# A nanobody against the LexA DNA-binding domain: recognition around a loop phenylalanine

A phenylalanine sits in a loop of the target, a LexA repressor DNA-binding domain-containing protein from Thermus. Hydrophobic side chains from the starting nanobody's third binding loop, CDR3, gather around it. The rest of the site offers helical leucines, exposed backbone and several charged residues.

Target sequence: MTLSFLASLTAKRQETLKAFLVFLAREGRFPTGQELARTMGINPDSVWYRLRALSREGLVSRKGGVYTLTEKGLATVQALGSSVWKDDEEVQKALRLLGYGGAAEDKR

Starting nanobody: QLQLVESGGGLVQAGGSMRLSCAASGSINVIFTGWHRQAPGKQRELVAAINNDDAYYDDSVKGRFTISRDNTKNTVYLQMNSLKVEDTAVYYCARLYRGSDLHFYWGQGTQVTVSS

All structures and outcomes here come from computation, not experiment. Numbering runs sequentially along each chain and follows no antibody scheme. Each variant makes substitutions in the incumbent, the best binder so far.

## F32→E + N51→F

F32→E + N51→F, within the nanobody's binding region, is predicted to strongly disfavor binding. In the incumbent, F32 of CDR1 rests on target L24 and L97, while N51 of CDR2 hydrogen-bonds to the backbone of target R96 and L97. The variant cannot be placed reliably. Putting a charge against leucines and a nonpolar ring against polar backbone may spoil both matches.

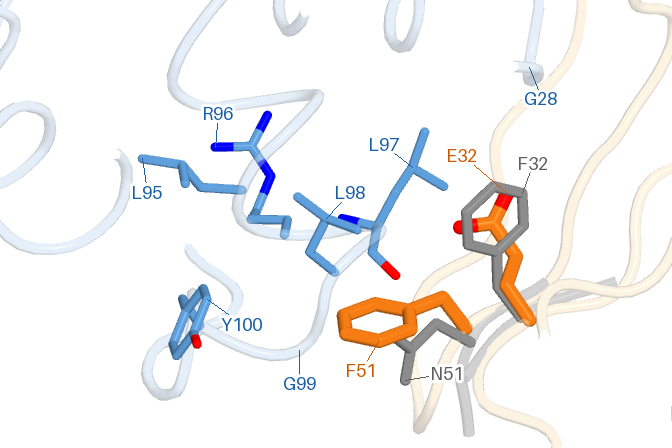
N51→F + F32→E overlaid on the incumbent's pose, with old side chains gray, new ones orange and target residues, including R96 and L97, blue. In every panel, a dashed line is a polar contact in that particular model; the text follows the consensus of the predictions, so the two can differ.

## I31→A + D54→Q + Y57→E

I31→A + D54→Q + Y57→E greatly weakens predicted binding. Binder I31, in CDR1, lies against target L98, whereas D54 and Y57 in CDR2 have no lasting partner. Alanine plausibly gives up that hydrophobic contact, but the variant's pose is uncertain and any of the substitutions could contribute.

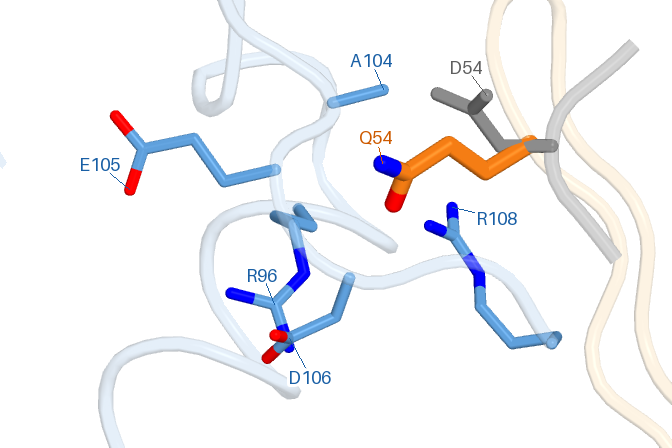
D54→Q overlaid on the incumbent's pose, near target R96, E105 and R108.

## I31→F + F104→T

In the I31→F + F104→T variant, the modelled association with the target is far weaker than in the incumbent. Binder F104, in CDR3, covers target L24, G28, R29 and F30. Threonine may be too short to engage this patch, and a ring at binder position 31 may crowd target L98. No dependable pose emerges to distinguish these explanations.

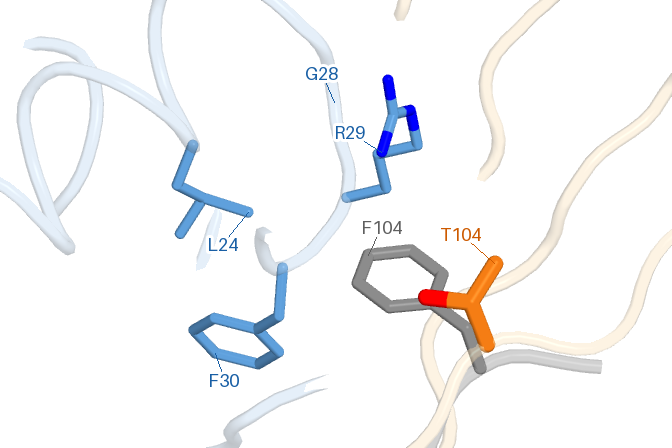
F104→T beside target L24, G28, R29 and F30.

## N51→H + R98→S

N51→H + R98→S is expected to weaken binding severely. Binder R98, in CDR3, forms a salt bridge with target E71 that serine cannot reproduce. Histidine can form hydrogen bonds, but its ring may not fit where binder N51 meets the target backbone. Both are inferences, since the variant finds no clear placement.

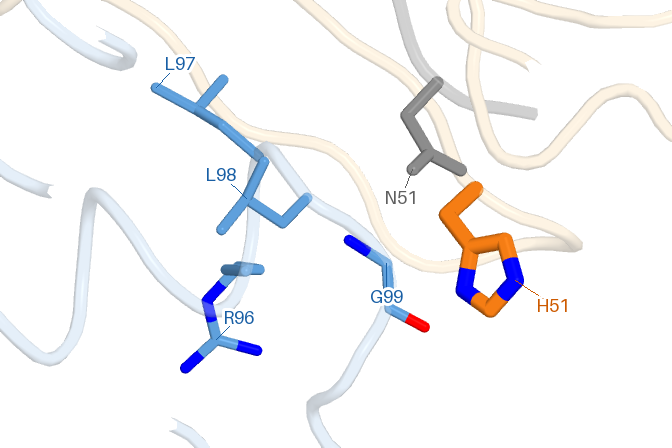
N51→H beside target R96, L97, L98 and G99.

## D54→R + G99→N + F104→Y

D54→R + G99→N + F104→Y is computed to disfavor binding heavily. How this variant would sit is unresolved. Arginine at binder position 54 could repel target R96, and the tyrosine hydroxyl could crowd the target loop around G28. Binder G99 only grazes target E71, but its flexibility may help shape CDR3.

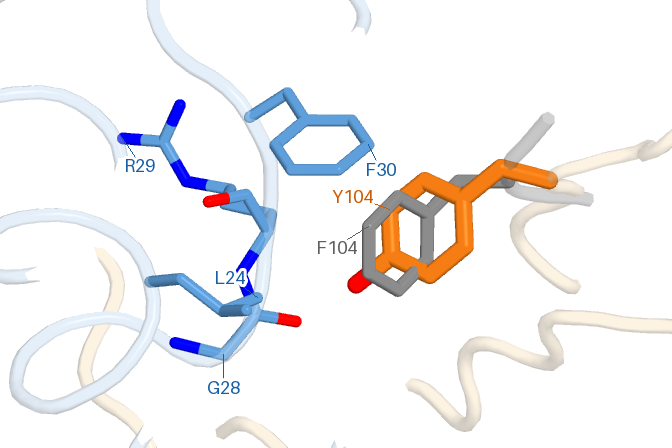
F104→Y overlaid on the incumbent's pose, against target L24, G28, R29 and F30.

## N52→S + A55→T

N52→S + A55→T has essentially no effect on predicted binding. Neither CDR2 position holds a persistent contact before or after, which probably explains the tolerance. The starting design remains the incumbent.

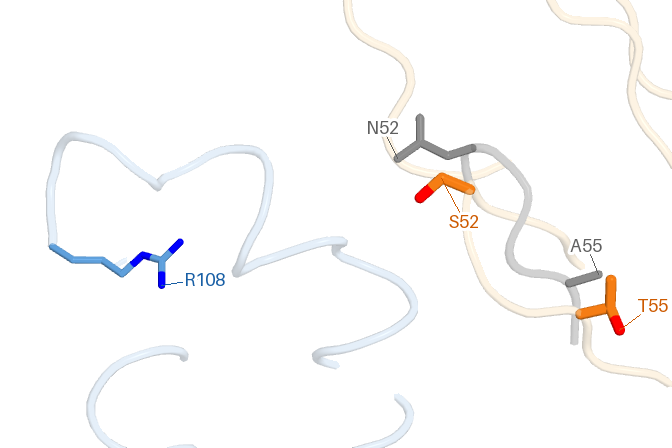
N52→S + A55→T shown with target R108.

## R98→T + S100→E

In the R98→T + S100→E variant, predicted binding is much weaker than in the incumbent. Threonine removes the positive charge paired with target E71, and glutamate adds a negative one where binder S100 brushes the same residue. Attraction plausibly turns to repulsion, although there is no trustworthy pose to show it.

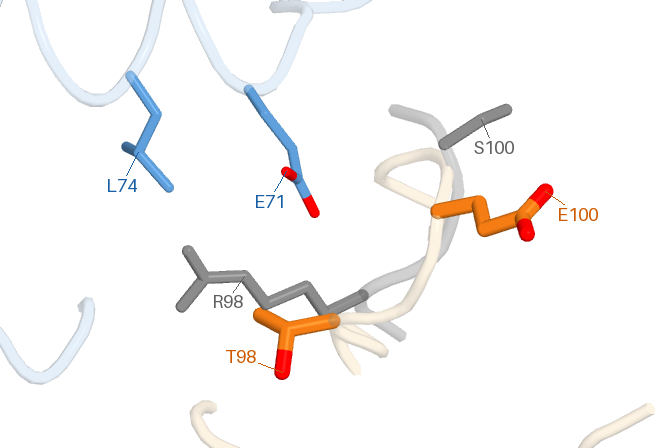
R98→T + S100→E near target E71 and L74.

## Y56→F + D101→I

Y56→F + D101→I is expected to improve binding. In CDR2, Y56 leans on target K93 and L97 and hydrogen-bonds to target R96. Phenylalanine loses that bond and lies against R96 and L97. In CDR3, isoleucine gives up the aspartate's hydrogen bond to target S61 and salt bridge with target K63, but keeps touching target T68 and reaches T70.

The neighbors adjust too. Binder S100 gains a backbone-to-backbone hydrogen bond with target E71, and binder H103 now contacts and hydrogen-bonds to target K63. Nonpolar groups cost less to remove from water, which together with the new bonds may outweigh the losses. The pair is carried forward, with the credit undivided.

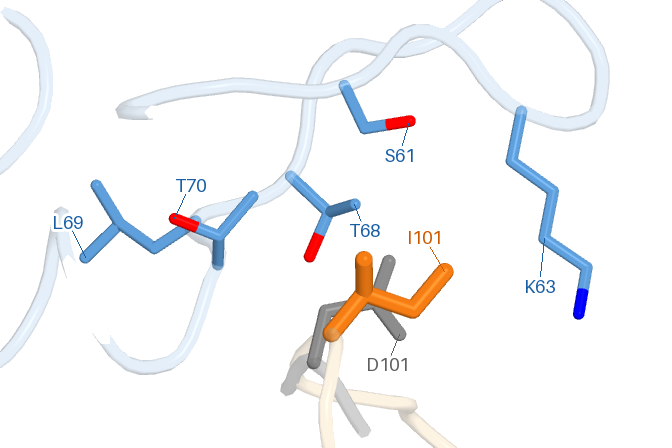
D101→I beside target S61, K63, T68 and T70.

## D53→L + D54→E

D53→L + D54→E, within CDR2, is predicted to favor binding. Binder D53 has no regular partner, whereas leucine settles against target G99. Binder D54 only just reaches target R96, whereas glutamate, one methylene longer, lies along it and forms a salt bridge. These gains appear to outweigh the loss of the hydrogen bond between binder H103 and target K63. This variant becomes the incumbent.

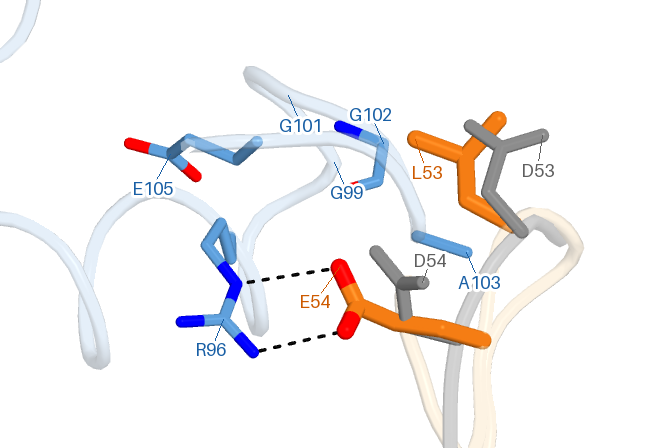
D53→L + D54→E with target R96, G99 and nearby residues.

## L53→N + L96→G + G99→Y

L53→N + L96→G + G99→Y sharply weakens computed binding. In the incumbent, L53 contacts target G99, and L96 of CDR3 contacts target F30. The variant, whose pose is indeterminate, lacks both leucines. Adding one glycine to CDR3 while replacing another with a bulky ring may also distort the loop.

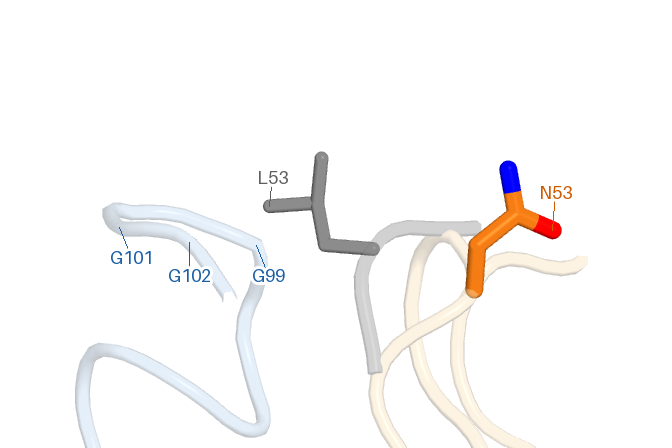
L53→N overlaid on the incumbent's pose, near target G99, G101 and G102.

## E54→R + L102→Y

In the E54→R + L102→Y variant, the predicted hold on the target is far weaker than in the incumbent. Arginine reverses the charge that pairs with target R96. Binder L102, in CDR3, nestles among target F30, L69 and L74 while its backbone hydrogen-bonds to T68 and L69, and tyrosine may be too large for that space. Without a reliable pose, either cause is possible.

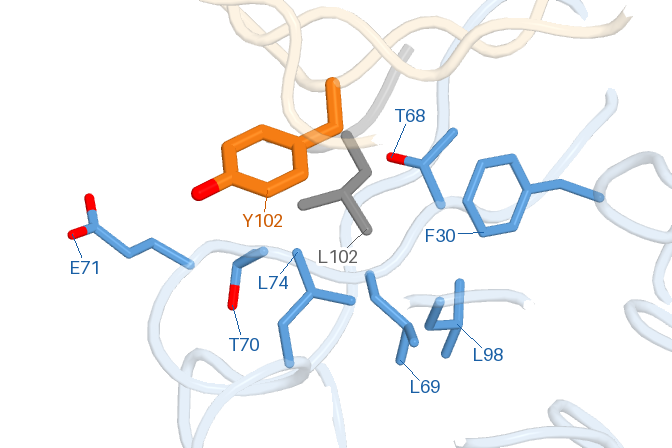
L102→Y among target F30, T68, L69 and L74.

## L102→R + F104→M

L102→R + F104→M is expected to weaken binding greatly. The arginine touches only target T68, losing the leucine's hydrophobic contacts and backbone hydrogen bonds. Of the phenylalanine's partners, methionine keeps only target G28. Binder R98 and S100 also let go of target E71, suggesting that a poor fit here unseats much of CDR3.

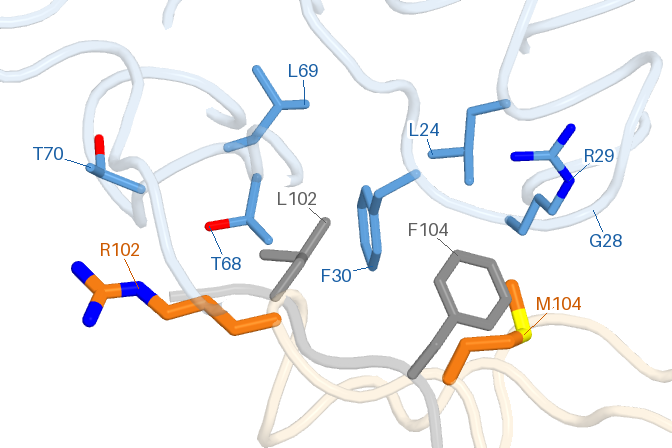
L102→R + F104→M with target G28, F30, T68 and L69.

## I28→G + H103→T + F104→Q

I28→G + H103→T + F104→Q is computed to favor binding. In CDR3, threonine keeps the histidine's contact with target K63 and adds a hydrogen bond to it. Glutamine trades broad aromatic packing for a hydrogen bond to the backbone of target G28, while still lying against R29.

Binder H36, in the framework, loses its own bond to that backbone, and binder F32 gains contact with target G28. Position 28 of the binder, in CDR1, has no steady contact as either residue, so contacts do not explain any part it plays. The new polar bonds may account for the gain. All three substitutions are carried forward.

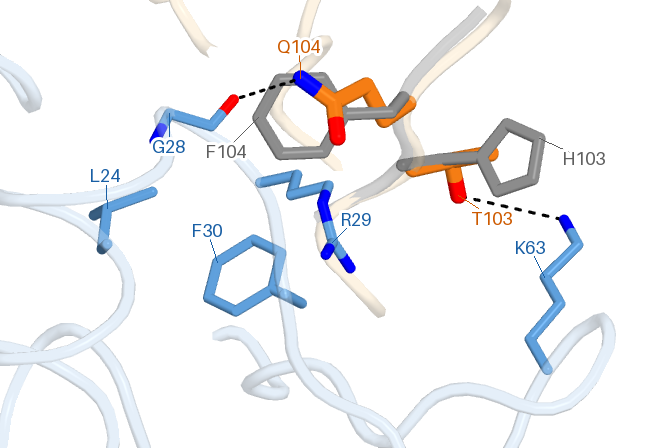
H103→T + F104→Q beside target G28, R29, F30 and K63.

## L53→Q + A55→T + Q104→F

L53→Q + A55→T + Q104→F leaves predicted binding about the same. The restored phenylalanine covers target L24, R29 and F30, and binder H36 takes back the hydrogen bond to target G28. Meanwhile, binder Q53 only skims target G99, binder F32 leaves target G28, and binder F56 loses a contact with target K93. Binder T55 remains without a partner. Gains and losses seem to cancel, and the incumbent stays.

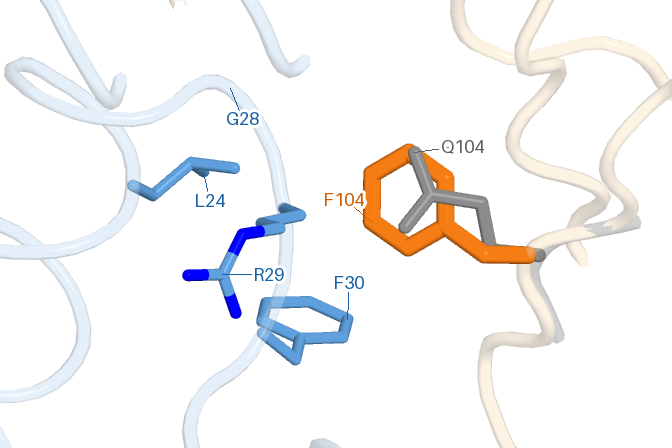
Q104→F against target L24, G28, R29 and F30.

## F32→W + S100→R + L102→Y

In the F32→W + S100→R + L102→Y variant, modelled binding is much weaker than in the incumbent. Each side chain grows at a position already engaged: binder F32 with target L24, G28 and L97, S100 with the backbone of target E71, and L102 with target F30 and L74. Crowding is a reasonable guess, though no well-defined complex results.

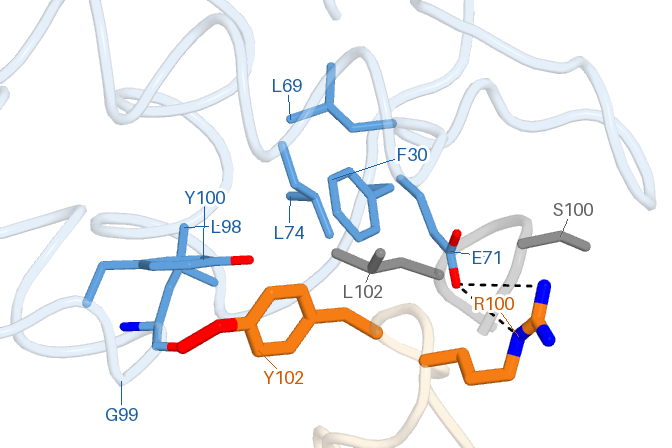
S100→R + L102→Y near target F30, E71 and L74.

## F32→I + F56→A

F32→I + F56→A is expected to weaken binding drastically. Both binder rings touch target L97, and F56 also lies along target K93 and R96. The replacements are nonpolar but smaller, so they may leave this helical surface poorly covered. The variant's own placement is uncertain.

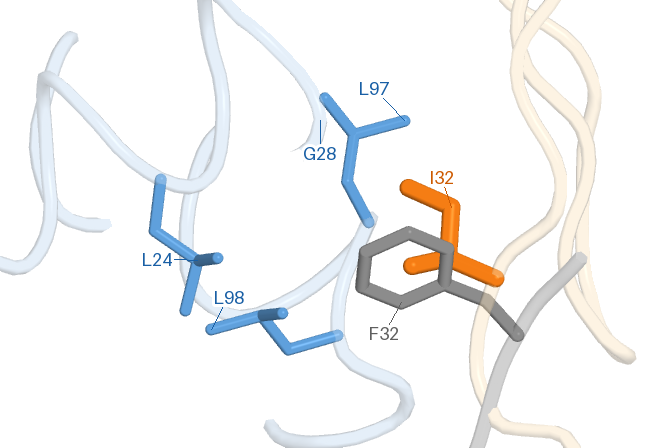
F32→I beside target L24, G28, L97 and L98.

## The resulting design

The best design combines I28→G + D53→L + D54→E + Y56→F + D101→I + H103→T + F104→Q. It is predicted to bind far better than the starting nanobody, and its interface is modelled with confidence.

Final sequence: QLQLVESGGGLVQAGGSMRLSCAASGSGNVIFTGWHRQAPGKQRELVAAINNLEAFYDDSVKGRFTISRDNTKNTVYLQMNSLKVEDTAVYYCARLYRGSILTQYWGQGTQVTVSS

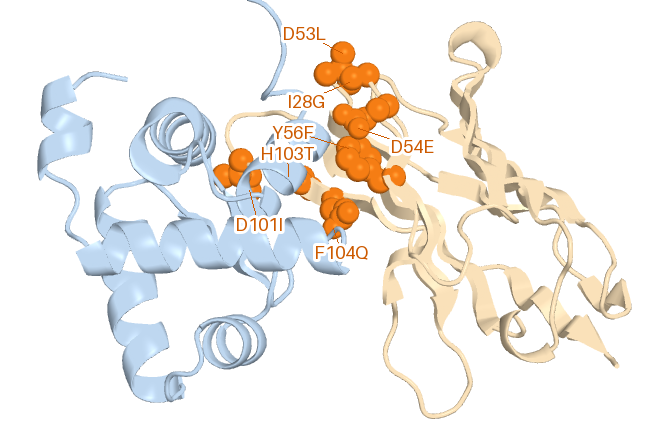
The whole final complex, with the target pale blue, the binder pale orange and side chains that differ from the start as orange spheres.

## What this target asks of a binder

Because the substitutions come in groups, preferences at single positions are inferences. The predictions favor leucines at binder positions 96 and 102 around target F30, phenylalanines at 32 and 56 around target L97, and isoleucine at 31 against target L98. They also favor isoleucine at 101 over the target's threonines, and leucine at 53 against target G99.

The favored polar pairings join binder E54 to target R96, binder R98 to target E71, and binder T103 to target K63. Exposed target backbone is met by binder N51 and by the main chain of binder S100 and L102. Position 104 accommodates either a hydrogen-bonding glutamine or a well-packed phenylalanine, while 52 and 55 tolerate small polar residues.

The predictions disfavor combinations that remove or reverse the charges at binder positions 54 and 98, replace I31, F32 or N51, strip the side chain at 56 or 96, enlarge G99 or S100, or put tyrosine or arginine at 102. Threonine, tyrosine and methionine at 104 likewise appear only in variants predicted to bind far worse.